Replacements in an antibody Fv modelled against a GreA/GreB domain protein

The target was the transcription elongation factor GreA/GreB C-terminal domain-containing protein from Candidatus Buchananbacteria.

Target sequence: MFNKSNKINIGDKVLVVVNGEAQELEIVDSPVGDPKKSKISFLTPLAQAILGKGYPSRVTVKLPNGNNLECQLIKPILT

Starting Fv, with each chain numbered sequentially: VH: EVQLVESGGGLVQPGGSLRLSCAASGFTFRGSLISWVRQAPGKGLEWVASIVIFNGRTDYADSVKGRFTISADTSKNTAYLQMNSLRAEDTAVYYCARYQSPPSLDVLWGQGTLVTVSS VL: DIQMTQSPSSLSASVGDRVTITCRASQDIDNYLAWYQQKPGKAPKLLIYSADTLQSGVPSRFSGSGSGTDFTLTISSLQPEDFATYYCQQLKGSPFTFGQGTKVEIK

Structure prediction before any mutation:
Amino acid sequence: MFNKSNKINIGDKVLVVVNGEAQELEIVDSPVGDPKKSKISFLTPLAQAILGKGYPSRVTVKLPNGNNLECQLIKPILT
Amino acid sequence: EVQLVESGGGLVQPGGSLRLSCAASGFTFRGSLISWVRQAPGKGLEWVASIVIFNGRTDYADSVKGRFTISADTSKNTAYLQMNSLRAEDTAVYYCARYQSPPSLDVLWGQGTLVTVSS
Amino acid sequence: DIQMTQSPSSLSASVGDRVTITCRASQDIDNYLAWYQQKPGKAPKLLIYSADTLQSGVPSRFSGSGSGTDFTLTISSLQPEDFATYYCQQLKGSPFTFGQGTKVEIK
Repeated sequence: MFNKSNKINIGDKVLVVVNGEAQELEIVDSPVGDPKKSKISFLTPLAQAILGKGYPSRVTVKLPNGNNLECQLIKPILT
Repeated sequence: EVQLVESGGGLVQPGGSLRLSCAASGFTFRGSLISWVRQAPGKGLEWVASIVIFNGRTDYADSVKGRFTISADTSKNTAYLQMNSLRAEDTAVYYCARYQSPPSLDVLWGQGTLVTVSS
Repeated sequence: DIQMTQSPSSLSASVGDRVTITCRASQDIDNYLAWYQQKPGKAPKLLIYSADTLQSGVPSRFSGSGSGTDFTLTISSLQPEDFATYYCQQLKGSPFTFGQGTKVEIK
């Protein structure tokens, strides 16, 4: 019925794997996140690197401190 | 030194046009939401328009939609507000504000530039 | 559009008083609320975001509370430099609307 885009959009939950550790994040349509609820602002370097990407993907996130973060993007299996 | 400087305000007749500029110094716009917020004399703050720098998404208040256009030139580290078909009720101080989220919310404001729409 | 209504529109208080300003959203904005202070002739200054998180450099006498539709800014012991107008802004979604403001005057 639906051929949904496999591109990451605002409101999506994404499994982000860093150094073998997976974290489920939600991208919110606000300049403010809520890290205690695993919500990141669409303005964060991470959100900007992953919005519009497909699954699976590898992305490099350039952090404000000059360091790079290497991430794998995995689509969560939710029912 | 991180700052925003607005310019381009002035006196204009109804139906006229002005272009405001918001120049960033000490940082780049990358990763930002840039907003124009206005304040009529003796009145409160009114959000006018915003642009998301990384993808160019724009949003406008209903009161200015179709008359105002927000844009950005990242090579010049400058955002713009093109104001057409100006009305007396557009008279205000226009602030540029930059929203950033890492690791906490940061909102940087310019000093404001006055726009007066009067016959 | 989300409408933000502040109460009161103005108030007078003495130094040392506890001051409470409220902000009501026309629909659920979770905790996506910011509070600003504005002094005459100056740009606004961010005090609080995410309803209750104090911005760096803001005195601890300022605090915020609430979620959903009802929010409060509290100044626990009013100081002379707190004479200003205070605004809330919802950051749930564009248009990122402001409340109409609350003017705090020192008696």

All structures and outcomes below were computed, and none has been tested experimentally.

(1) Heavy L33I, in CDR-H1, ranked lower than the starting design, which remained the parent. The leucine had rested against target L43, whereas the mutant could not be placed reliably on the target. Isoleucine is equally hydrophobic but branches closer to the backbone, so shape may matter here.

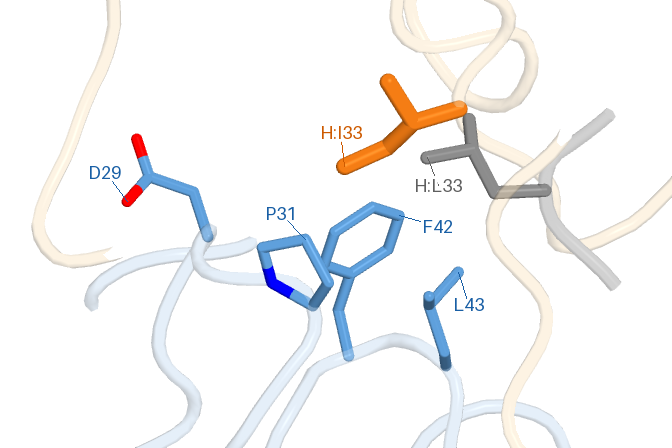
Heavy L33I near target D29, P31, F42 and L43, with the old side chain gray, the new one orange and target residues blue. Only one of the repeated predictions is pictured each time, with dashes for its possible hydrogen bonds; the discussion ignores those that don't recur across predictions.

(2) The CDR-H3 replacement heavy Y99I was computed to be unfavorable and was not kept. The tyrosine had lain against target P31, and without it the model found no dependable binding geometry. Aromatic rings stack well on proline, and isoleucine probably could not supply an equivalent flat surface.

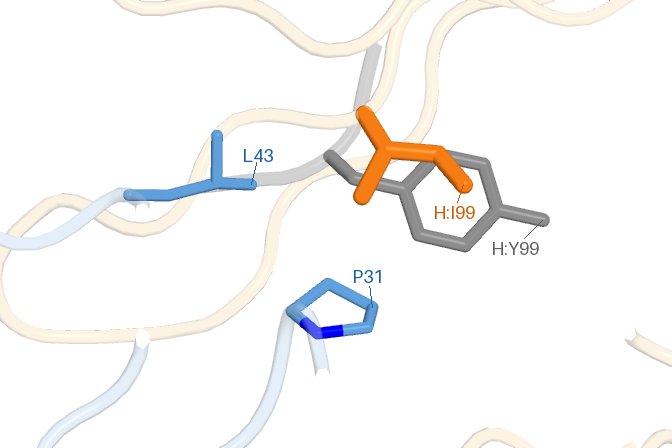
Heavy Y99I beside target P31 and L43.

(3) Light L91M, in CDR-L3, ranked below the parent. The leucine had touched target P31 while its backbone hydrogen-bonded to target S30; the mutant's placement was uncertain. Methionine retains the same backbone groups, which suggests that its longer, more flexible side chain fitted the site less well.

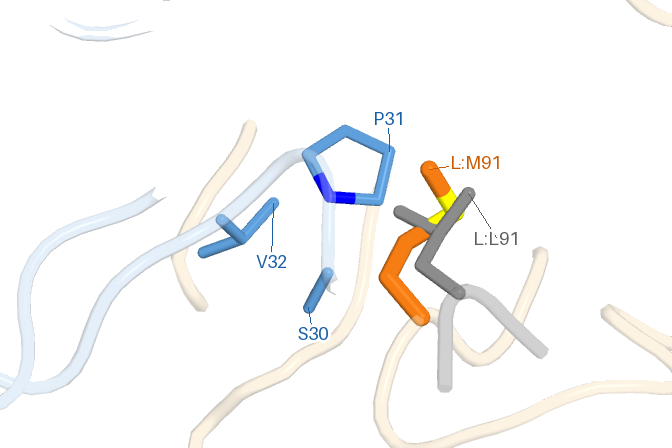
Light L91M with target S30, P31 and V32.

(4) Heavy P102F, in CDR-H3, ranked higher and became the parent. The proline had only grazed target P64, but the phenylalanine lay against target P45, L63 and P64. Neighboring heavy S101 also gained a hydrogen bond to target S41. The large ring probably helped by covering a nonpolar patch, and removing proline may have let the loop adjust.

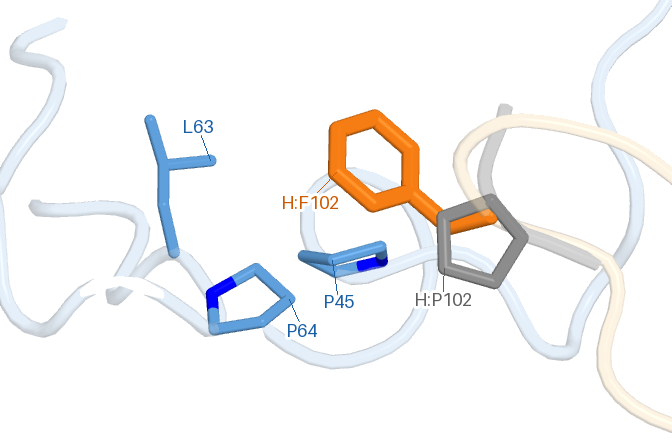
Heavy P102F with target P45, L63 and P64.

(5) Together, light D30P and N31G in CDR-L1 were computed to be unfavorable, and both were discarded. Light D30 had formed a salt bridge with target K39, and light N31 had brushed target D34. Neither new residue made lasting contact, although heavy G31 gained a backbone hydrogen bond to target Q48. Loss of the charge pair or altered loop geometry could account for the result.

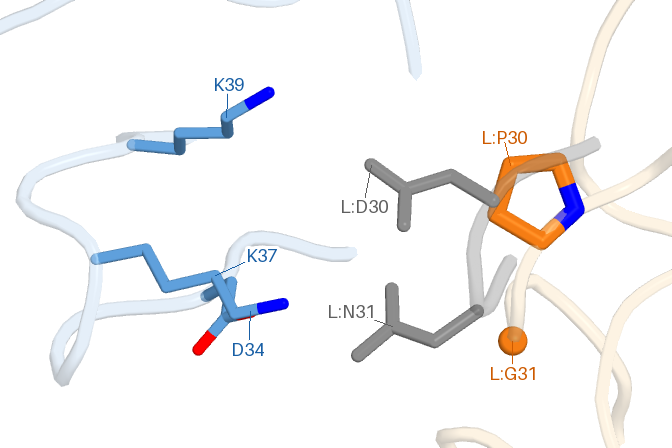
Light D30P and N31G near target D34, K37 and K39.

(6) The mutant combining light N31Y (CDR-L1) and K92Y (CDR-L3) ranked lower, leaving the parent in place. Both tyrosines remained peripheral: light Y31 skimmed target K37 as well as D34, and light Y92 kept the lysine's faint contacts with target D29 and S30. Heavy L33 gained contact with target F42 and heavy S101 bonded to the target T44 backbone, but light L91 lost a contact with target V32. The rings apparently found little to cover on this polar edge.

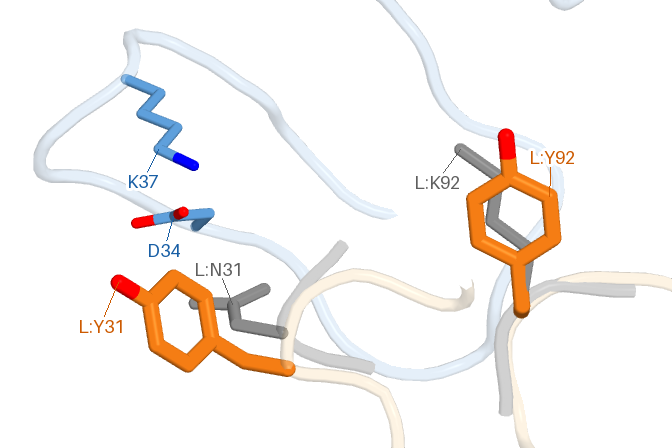
Light N31Y and K92Y, with target D34 and K37.

(7) Light G93F, in CDR-L3, ranked about level with the parent and was not adopted. The glycine had been marginally in touch with target D29, while the phenylalanine found no consistent partner. The bond from heavy S101 to target S41 disappeared without an evident cost.

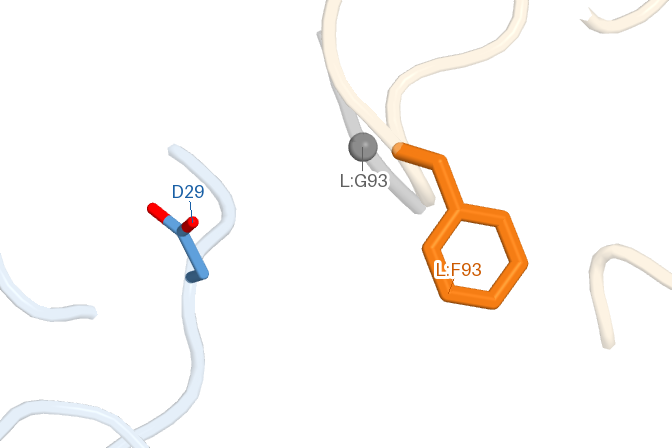
Light G93F near target D29.

(8) On its own, light K92Y was computed to be roughly neutral, so the parent was retained. The lysine had grazed target D29 and S30, and the tyrosine grazed only D29. This tolerance suggested that the decline in mutant 6 came from light N31Y or from the combination.

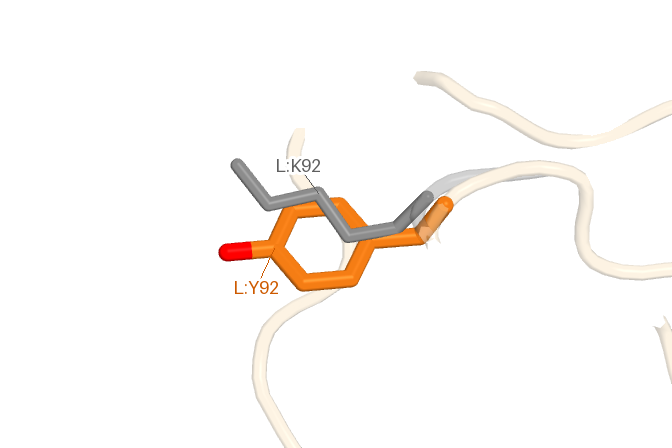
Light K92Y, with no target residue close enough to be drawn.

(9) Light L91Y ranked far lower than the parent. The leucine had contacted target P31 and V32 alongside its backbone bond to target S30, and the mutant yielded no trustworthy arrangement of the complex. Taken with the methionine result, this pointed to a snug site suited to leucine's compact, branched shape.

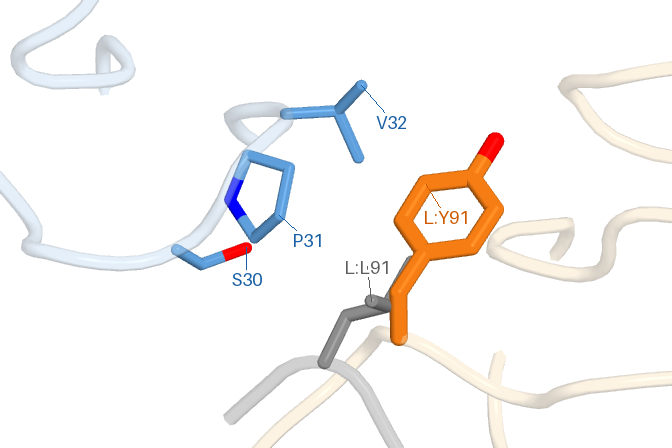
Light L91Y beside target S30, P31 and V32.

(10) Pairing light Y32M (CDR-L1) with light F96L (CDR-L3) was computed to be unfavorable, and neither was carried forward. The methionine preserved the tyrosine's contacts with target S30 and V32, but the smaller leucine lost the phenylalanine's contact with target P31. Reduced cover of that proline was a plausible cause, though the two replacements were not separated.

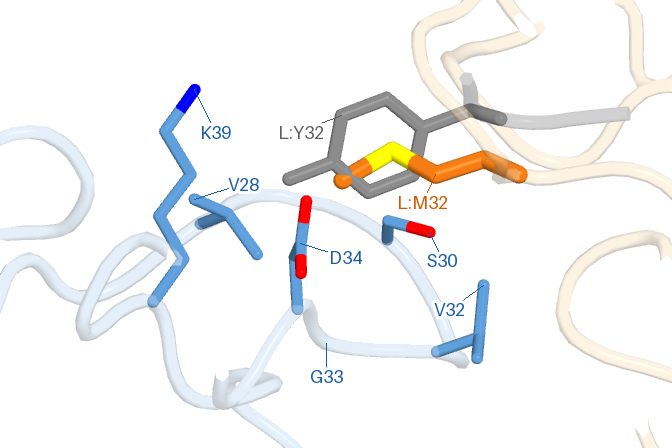
Light Y32M near target S30, V32, G33 and D34.

(11) Heavy S101N (CDR-H3) with light K92R ranked higher, and this mutant became the parent. The serine had hydrogen-bonded to target S41 and touched L43. The asparagine instead bonded to the target P31 backbone and fitted against S41, L43 and T44. Like the lysine, the arginine made only glancing contact with target D29 and S30. Heavy G31 also gained a backbone bond to target Q48, and heavy L33 reached target F42. The contacts made the asparagine the likelier contributor, but its effect was not isolated.

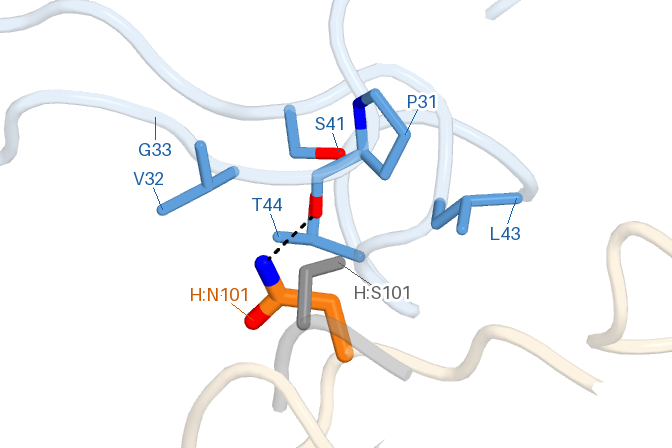
Heavy S101N among target P31, S41, L43 and T44.

(12) Reverting with heavy N101S while adding light Y32F was computed to be unfavorable; the parent stood. The serine bonded to target S41 and the P31 backbone and still touched L43, but lacked the asparagine's contact with T44. The phenylalanine kept the tyrosine's contacts with target V32 and G33 and exchanged S30 for D34. Heavy G31 lost its bond to target Q48, and heavy F102 its contact with target L63. Either replacement could have loosened the fit.

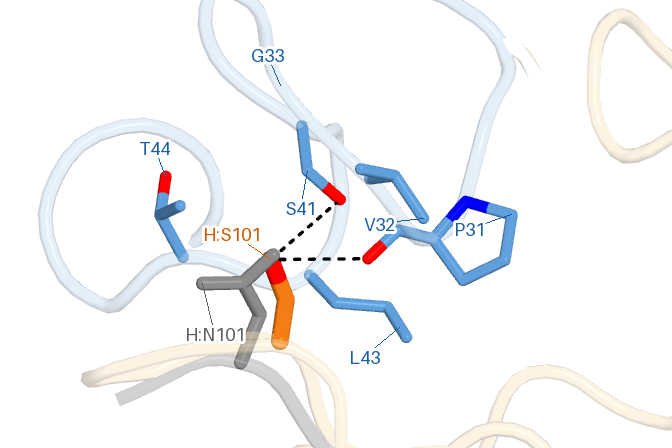
Heavy N101S with target P31, S41, L43 and T44.

(13) Heavy G31R, in CDR-H1, was computed to be favorable and was carried forward. Glycine had offered only a backbone hydrogen bond to target Q48. The arginine lay along target P45 and Q48 and bonded to the target K62 backbone, while contact with target F42 passed from heavy L33 to heavy F54. The gain probably reflected arginine's reach, with a long stem for packing and a tip that donates hydrogen bonds.

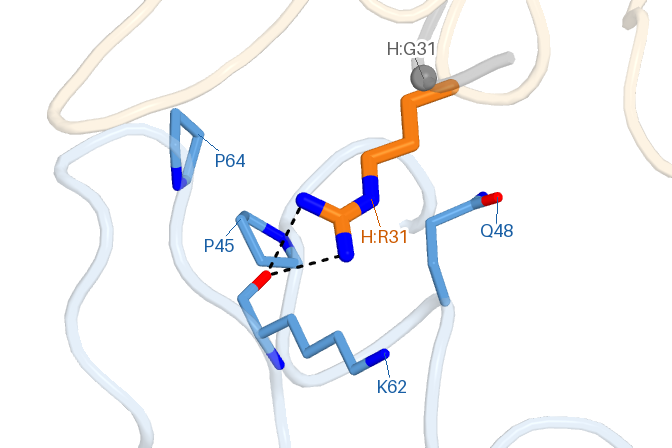
Heavy G31R with target P45, Q48, K62 and P64.

(14) The CDR-L2 replacement light S50K ranked lower and was dropped. The serine had lightly touched target V32 and G33; the lysine pressed more closely on V32, and heavy F54 lost contact with target F42. A charged group beside valine may have been costly, but the contacts gave no clear explanation.

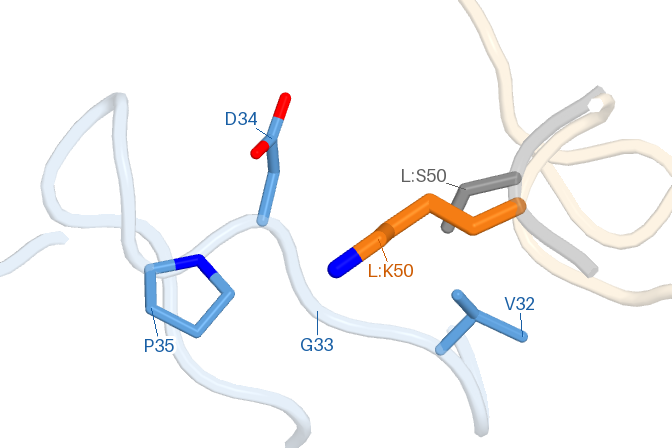
Light S50K near target V32, G33, D34 and P35.

(15) The double reversion heavy N101S and F102P ranked far below the parent. The serine kept the bond to the target P31 backbone but none of the asparagine's packing against S41, L43 and T44. The proline gave up the ring's contacts with target P45, L63 and P64. Losses extended to heavy R31 with target K62, heavy F54 with target F42, and light L91 with target V32, suggesting that this CDR-H3 pair helped seat the whole Fv.

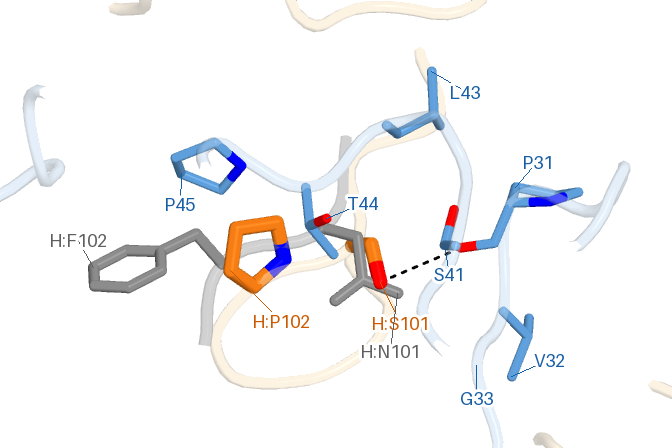
Heavy N101S and F102P near target P31, S41, L43, T44 and P45.

(16) Heavy N101Q was computed to be strongly unfavorable, so the asparagine stayed. Its bond to the target P31 backbone and its contacts with S41, L43 and T44 gave way to a glutamine that touched target V32 and bonded to the G33 backbone. Heavy R31 also lost its bond to target K62. One extra methylene apparently made the side chain too long for the original niche.

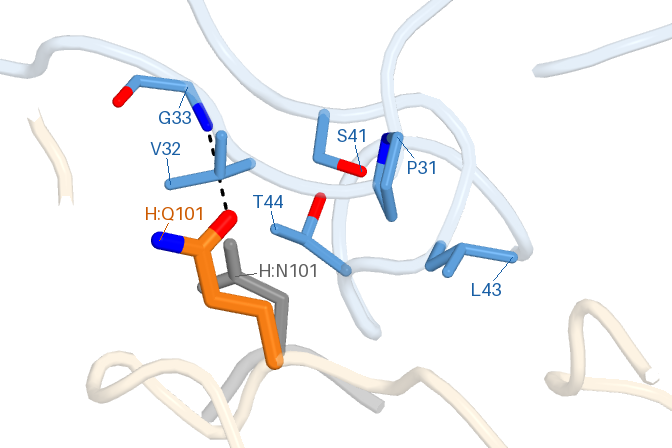
Heavy N101Q with target P31, V32, G33, S41, L43 and T44.

(17) Heavy R31K combined with heavy R57W (CDR-H2) ranked far lower and was rejected. Heavy R31 had engaged target P45, Q48 and K62, and heavy R57 had formed a salt bridge with target D29. The mutant could not be positioned with confidence. Tryptophan cannot make that charge pair, and lysine offers fewer hydrogen bonds than arginine, but their separate effects were unknown.

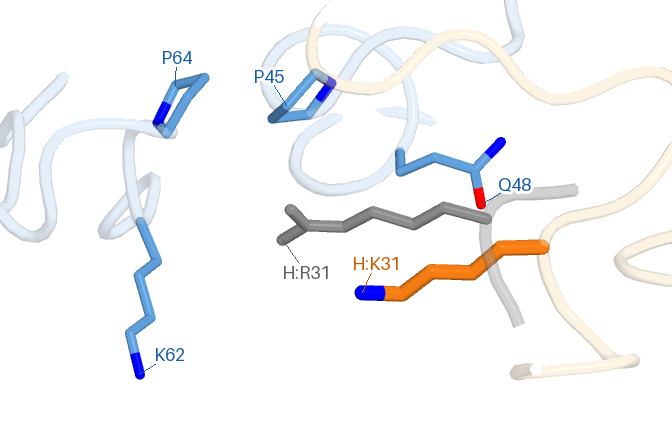
Heavy R31K near target P45, Q48, K62 and P64.

The best design was mutant 13, carrying heavy G31R, S101N and P102F and light K92R. It ranked far higher than the start, and its predicted interface was moderately confident.

Final sequence: VH: EVQLVESGGGLVQPGGSLRLSCAASGFTFRRSLISWVRQAPGKGLEWVASIVIFNGRTDYADSVKGRFTISADTSKNTAYLQMNSLRAEDTAVYYCARYQNFPSLDVLWGQGTLVTVSS VL: DIQMTQSPSSLSASVGDRVTITCRASQDIDNYLAWYQQKPGKAPKLLIYSADTLQSGVPSRFSGSGSGTDFTLTISSLQPEDFATYYCQQLRGSPFTFGQGTKVEIK

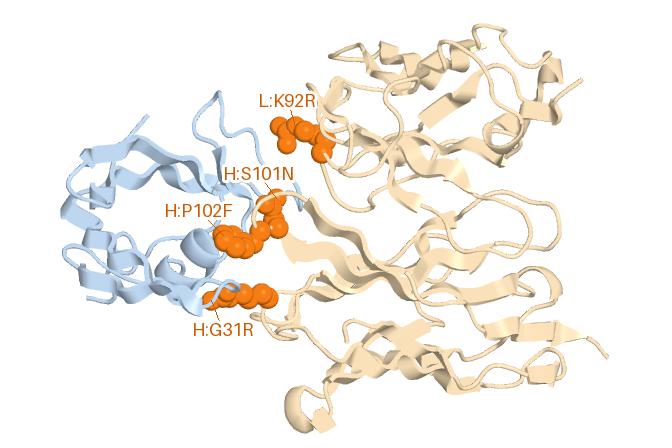
The whole final complex, with the target pale blue, the binder pale orange and side chains that differ from the start as orange spheres.

Overall, the predictions favored close nonpolar cover of target P31 and V32, supplied by aromatic heavy Y99 and light Y32 and F96, with leucines at heavy 105 and light 91. Heavy L33, V52 and F54 covered the patch around target F42 and L43. The preferred CDR-H3 had a short amide at heavy 101, bonded to the target P31 backbone, and an aromatic ring at heavy 102 against target P45, L63 and P64. Arginine at heavy 31 extended the interface to the target K62 backbone. Charge pairs joined heavy R57 to target D29 and light D30 to a target lysine (K37 in the final model), although neither was tested alone.

The predictions argued against substituting the leucines at heavy 33 and light 91, even conservatively, and against isoleucine at heavy 99, glutamine at heavy 101 or lysine at light 50. Aromatic rings at the peripheral light positions 92 and 93 brought no computed benefit.